Mutating a nanobody against an Alicyclobacillus Mov34/MPN/PAD-1 family protein

A tryptophan, set in a β-strand beside a helix, was the landmark of the site studied here. The target was a Mov34/MPN/PAD-1 family protein from Alicyclobacillus, and the binder was a nanobody of 122 residues. All structures and binding effects described below were computed, and none was measured.

Target sequence: MPTWNLILSSEAPEWWGPPLAAEAAQWADTCWPDEALGWFCRTRAGQVVFRSIRVEATPYHFSIRPSDLVDWAYHLHDAGECVLASFHSHPMGGDSFSCADRRLALWAPWHVLFVSSPGGWVLRFARTTKT

Starting nanobody: QVQLQESGGGLVQPGGSLRLSCSASGSISSNSVMGWYRQALGKQRELVANITSDGKTSYIDSVKGRFTISRDNAKNMVYLQMNSLKPEDTAVYFCNAAIFDGGGLEIRYSYWGQGTQVTVSS

Computed backbone of the complex, before any changes:
Amino acid sequence: MPTWNLILSSEAPEWWGPPLAAEAAQWADTCWPDEALGWFCRTRAGQVVFRSIRVEATPYHFSIRPSDLVDWAYHLHDAGECVLASFHSHPMGGDSFSCADRRLALWAPWHVLFVSSPGGWVLRFARTTKT
Amino acid sequence: QVQLQESGGGLVQPGGSLRLSCSASGSISSNSVMGWYRQALGKQRELVANITSDGKTSYIDSVKGRFTISRDNAKNMVYLQMNSLKPEDTAVYFCNAAIFDGGGLEIRYSYWGQGTQVTVSS
């Protein structure tokens, strides 16, 4: 079986910027104290947007069926959008990736993680690679 | 700590105008994005407009051409000029400040105001 690595990157994706970070932070703040999920997508017109995902979540994990992820991916593809990154937050802190986090991250070349810190969020960027 | 205080909300008729203000206590660095969000009754809070410290703006489609965000960095103020108001603009409006470290890899602080009510009805 191929193994997947989710490798932390010292650099942000080329499309990353403060306005997108602020939108994701707003969503993470809204979901507090539960984990927040989302996608960063490129629209048909070429714009990068943040798309929030409502899921059943707790402060420590989220629950989403793999079939729901497939349905979301097909919906975005049919709309002419591509997924640039998956997103989630750790409101309880820690920058370790769970199995569920890795399954979410497989749908995109990048993963963006917001880790709770006093007064804000520490941002982590990761890439998915086959070994 | 930074505290944000919104003002300028109220009741207006459709087609009317309001100007929201947000004052920040404390230092808002040049590494910040300030924004206005709104939450209508029973709905999820949504972005209205963002402005970077160097003045780059963005708006959601439903407010483009009607709303203008601006900031005065010297006074630590952010404004939202709302023209041609519609009943669907009725919501509580929140000011937000996201403050980044110099490298842009951290939102060191995310601050929210308490909100100001805007009601558009005849």

Residues are numbered sequentially along each chain, without an antibody numbering scheme. In the starting model, the binder's CDR3 paired its backbone with target Trp121 and Leu123. Binder residues from CDR1, CDR3 and the framework covered the helical stretch from target Pro18 to Asp29. Each variant was made from the running best, initially the starting nanobody, and compared with it.

1. The p.Ser110Asn mutation replaced a CDR3 serine that hydrogen-bonded to target Asp29 and, backbone to backbone, to Gly119. It improved predicted binding, and the variant became the running best. Asn110 kept the bond to Asp29, although the one to Gly119 was lost. Its longer amide side chain may have been a better-placed donor for the carboxylate.

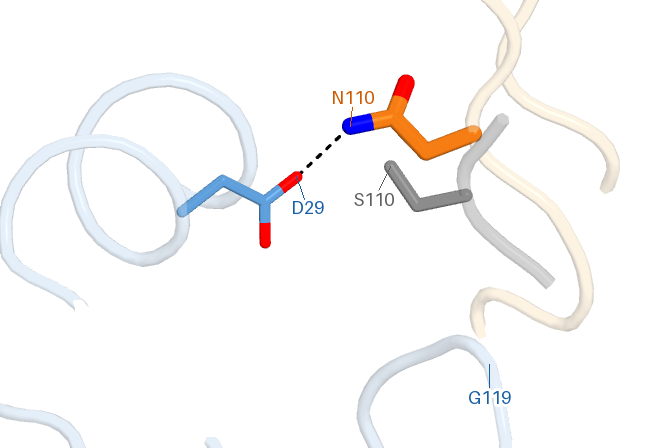
The p.Ser110Asn mutation with target Asp29 and Gly119, showing the old side chain in gray, the new one in orange and target residues in blue. In every panel, a dashed line is a polar contact in that particular model; the description keeps to bonds found in a majority of the models.

2. The p.Ser58Ala mutation removed a CDR2 hydroxyl from a residue that only grazed target Gln47. In predicted binding, the variant was impaired, and it was set aside. It could not be placed reliably on the target. The hydroxyl may have mattered locally, but so faint a contact did not explain the loss.

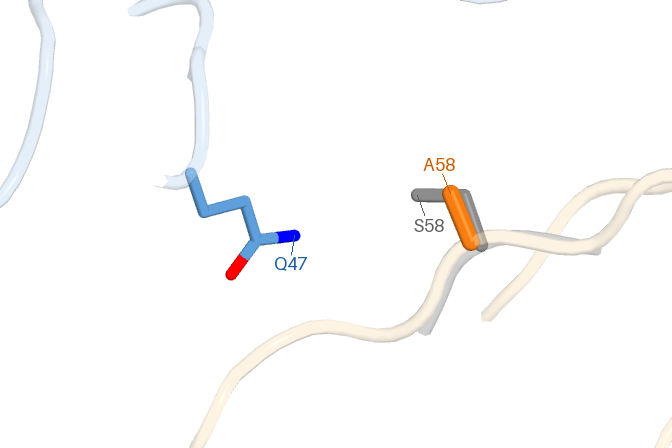
The p.Ser58Ala mutation with target Gln47.

3. The p.Asn110Asp mutation changed the amide that bonded to target Asp29 into a carboxylate. The prediction was a far worse binder, so Asn110 stayed. No dependable pose emerged. Aspartate resembles asparagine in shape, but its side chain normally cannot donate a hydrogen bond, and its negative charge probably repelled Asp29.

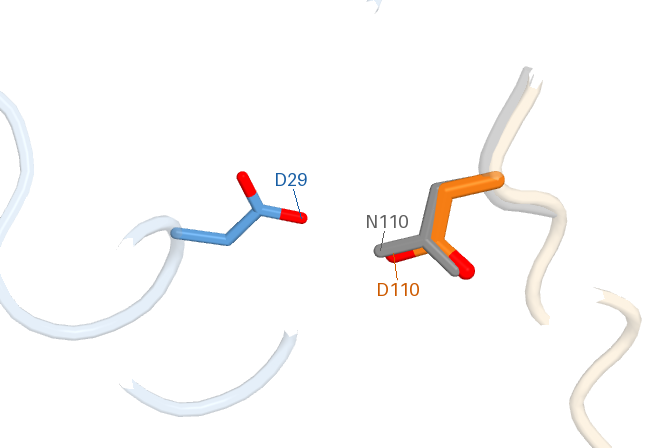
The p.Asn110Asp variant laid onto the earlier design's pose, with target Asp29.

4. The next variant combined p.Asn50Lys and p.Leu105Asn. In CDR2, Asn50 had hydrogen-bonded to the backbone of target Pro19, while in CDR3, Leu105 had paired its backbone with target Leu123 and rested against Phe125. The variant was predicted to perform far worse than the running best and was dropped. Its position on the target was uncertain. A long, charged residue by the helix or a polar one by Phe125 could have been responsible, but the two were not separated.

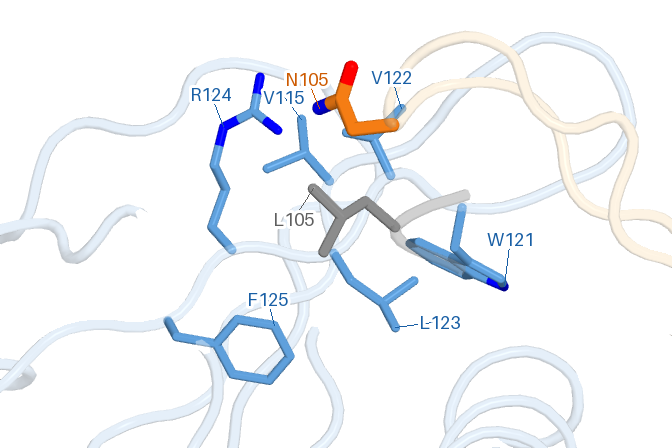
The p.Leu105Asn mutation, with the variant laid onto the earlier design's pose beside target Val115, Trp121, Val122, Leu123, Arg124 and Phe125.

5. The p.Asn50Leu mutation, on its own, replaced the asparagine bonded to the backbone of target Pro19. On this prediction, it would make binding far weaker, and Asn50 was retained. The model gave no trustworthy arrangement of the complex. Leucine is close to asparagine in size but has no polar side-chain atoms, which suggested that hydrogen-bonding ability mattered here.

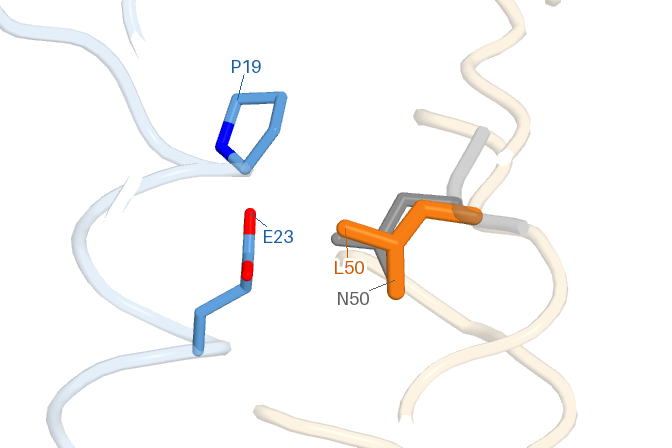
The p.Asn50Leu mutation with target Pro19 and Glu23.

6. The p.Ile107Asn mutation altered a CDR3 residue that nestled against target Ala21, Phe114 and Leu123 and paired its backbone with Trp121. The variant's computed binding was far weaker than that of the running best, and it was discarded. No reliable binding mode was found. An amide in this hydrophobic patch would probably have given up its bonds to water without finding replacements.

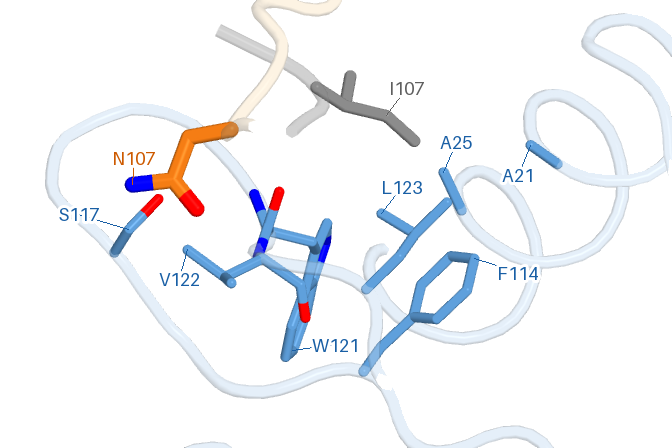
The p.Ile107Asn variant laid onto the earlier design's pose, with target Ala21, Ala25, Phe114, Ser117, Trp121, Val122 and Leu123.

7. The p.Ser58Leu and p.Gly104Ala mutations enlarged binder residues that had only brushed target Gln47 and Leu123, respectively. Together they greatly weakened predicted binding, and neither was kept. The pose was left in doubt. Position 58 again lacked its hydroxyl, and alanine may have restricted a CDR3 bend that glycine allowed, but the loss could not be assigned to either.

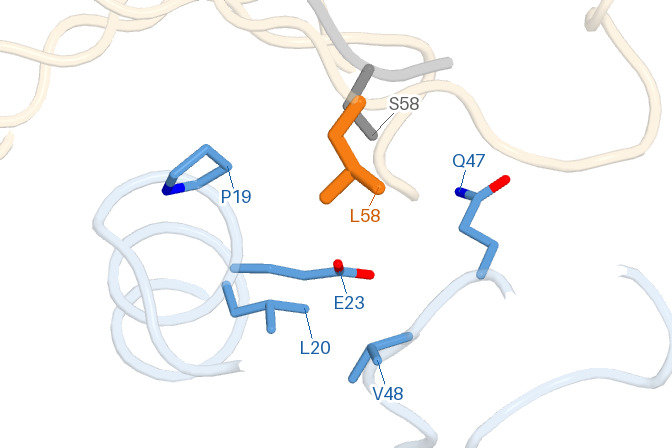
The p.Ser58Leu mutation with target Pro19, Leu20, Glu23, Gln47 and Val48.

8. The p.Gly104Val and p.Tyr109Arg mutations changed CDR3 residues that had made marginal contact with target Leu123 and Gly119, respectively. Predicted binding was severely impaired, and the running best stood. This variant also lacked a convincing pose. Both variants that replaced Gly104 were consistent with a need for flexibility there, but each carried a second mutation that could have done the damage.

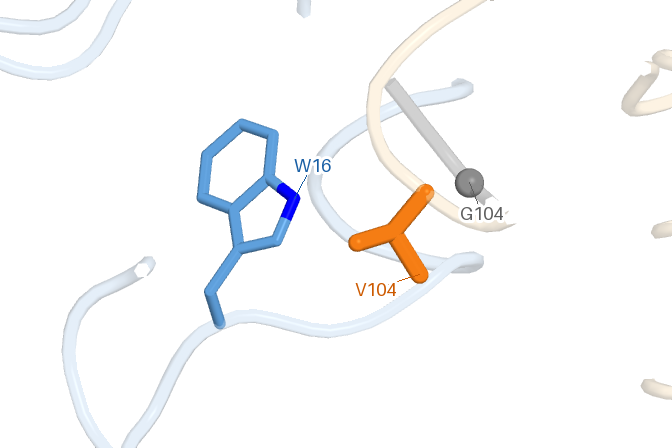
The p.Gly104Val mutation with target Trp16.

9. The p.Thr52Lys mutation replaced a CDR2 threonine that lay against target Pro19. The computed result was a much poorer binder, which was not carried forward. Its placement could not be established. A compact threonine plausibly suited the rigid proline ring better than a long, charged lysine did.

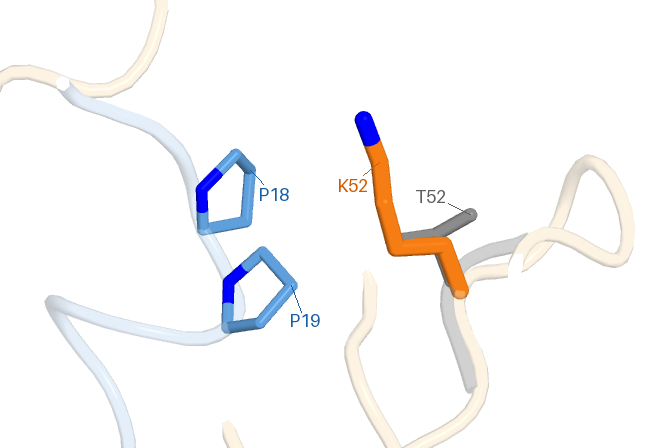
The p.Thr52Lys mutation with target Pro18 and Pro19.

10. The p.Gly102Glu mutation added an acidic side chain at a CDR3 position that had no consistent contact with the target. The variant was predicted to perform better than the running best and took its place. Glu102 found no lasting partner either, and binder Ile107 lost its contact with target Phe114. The contacts therefore did not explain the gain, which may have come from a change in the loop's conformation.

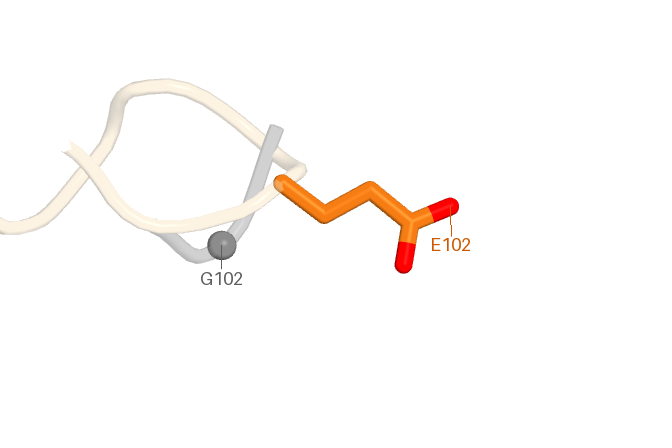
The p.Gly102Glu mutation, with the old binder laid onto the new pose and no target residue near enough to draw.

11. The p.Val33Trp mutation enlarged a CDR1 valine that sat against target Pro18, Pro19 and Ala22. By prediction, it would make binding much weaker, so Val33 remained. The complex could not be modelled with confidence. Valine already fitted against this part of the helix, and the indole ring probably had too little room.

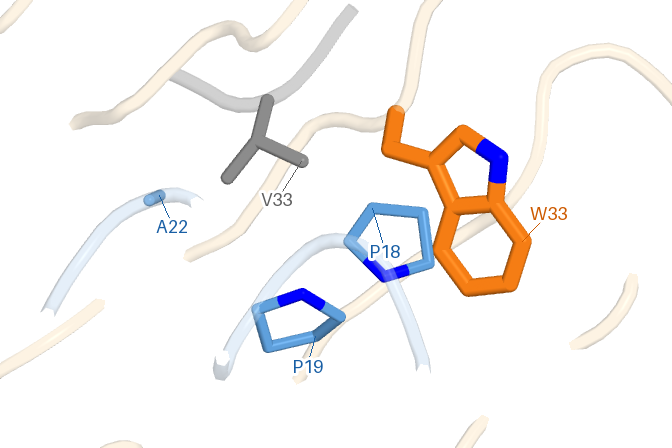
The p.Val33Trp mutation with target Pro18, Pro19 and Ala22.

12. The p.Ala98Val mutation added two methyl groups to a CDR3 residue that scarcely reached target Ala22. Modelled binding was far stronger than that of the running best, and the variant was adopted. Val98 now made firm contact with Ala22, and binder Ile107 regained target Phe114. The modest enlargement probably filled a gap over the helix, whereas the tryptophan at position 33 had added bulk where contact was already close.

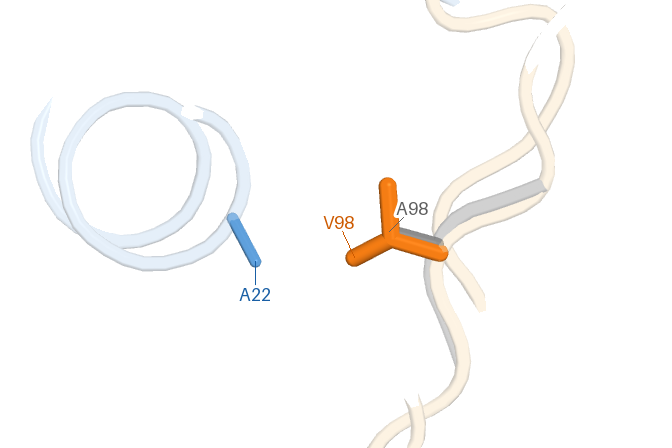
The p.Ala98Val mutation with target Ala22.

13. The p.Lys56Ser and p.Glu106Ile mutations came together. Lys56 in CDR2 had no persistent target contact, while Glu106 in CDR3 had leaned on target Val122. The pair improved predicted binding, and both were carried forward. Ser56 remained clear of the target, Ile106 lightly touched Gly119, Trp121 and Val122, and framework Tyr37 gained a hydrogen bond to target Gln26. Isoleucine favors strand conformations and may have steadied CDR3, but neither mutation could be credited alone.

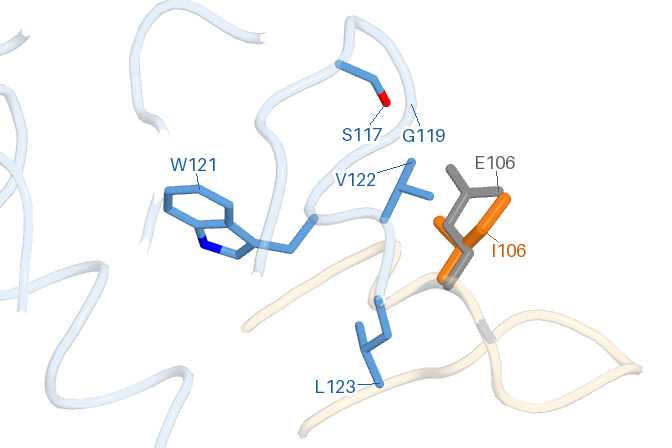
The p.Glu106Ile mutation with target Ser117, Gly119, Trp121, Val122 and Leu123.

14. The p.Asn50His mutation revisited a binder residue that by now only skimmed target Pro19. Predicted binding was essentially unchanged, and the running best kept Asn50. His50 lay against both Pro19 and Glu23, but the added contact brought no clear benefit. Histidine is polar and mostly uncharged, which may explain why it was tolerated when leucine was not, although the surrounding design had also changed.

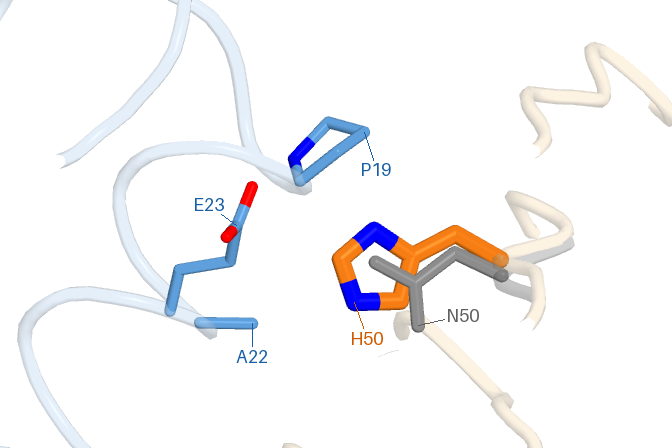
The p.Asn50His mutation with target Pro19, Ala22 and Glu23.

15. The p.Asn110Asp mutation was tried again, now that Asn110 hydrogen-bonded to both target Gln26 and Asp29. The prediction was again a far worse binder, and the mutation was rejected. Asp110 retained only a glancing contact with Asp29, and binder Tyr37 and Asn96 lost their hydrogen bonds to Gln26. Repulsion between the carboxylates probably disturbed this whole polar network.

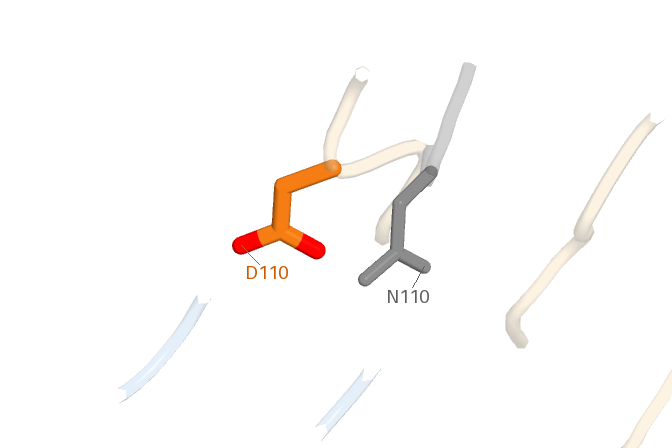
The p.Asn110Asp mutation, with the old binder laid onto the new pose and no target residue near enough to draw.

The best design overall was variant 13, which carried p.Lys56Ser, p.Ala98Val, p.Gly102Glu, p.Glu106Ile and p.Ser110Asn. It was predicted to bind far better than the starting nanobody, and its interface was modelled with confidence.

Final nanobody: QVQLQESGGGLVQPGGSLRLSCSASGSISSNSVMGWYRQALGKQRELVANITSDGSTSYIDSVKGRFTISRDNAKNMVYLQMNSLKPEDTAVYFCNAVIFDEGGLIIRYNYWGQGTQVTVSS

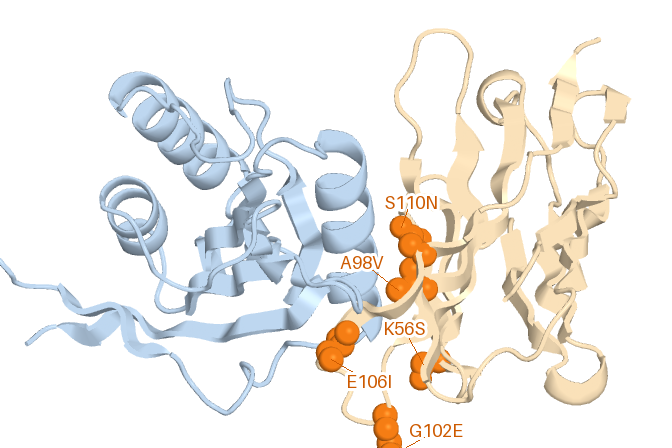
The final complex, with the target in pale blue, the binder in pale orange and the side chains that differ from the start as orange spheres.

The predictions favored close-fitting side chains over the target's Pro18, Pro19, Ala21 and Ala22, supplied by binder Val33, Thr52, Val98 and Phe100. Along the strand, they favored a hydrophobic Ile107 against target Ala21, Phe114 and Leu123, with binder residues 105 and 107 pairing their backbones with Leu123 and Trp121. Target Gln26 and Asp29 were best served by neutral hydrogen-bonding partners: Asn110 for both, and Tyr37 and Asn96 for Gln26. Framework Gln44, Leu47 and Trp112 completed the interface at target Arg54, Glu23 and Gln26, respectively, but were never varied.

The predictions also favored asparagine or histidine at binder position 50, serine at 58 and, less certainly, glycine at 104. They argued against an acid at 110, a polar residue at 107, a bulky ring at 33, leucine at 50 and lysine at 52.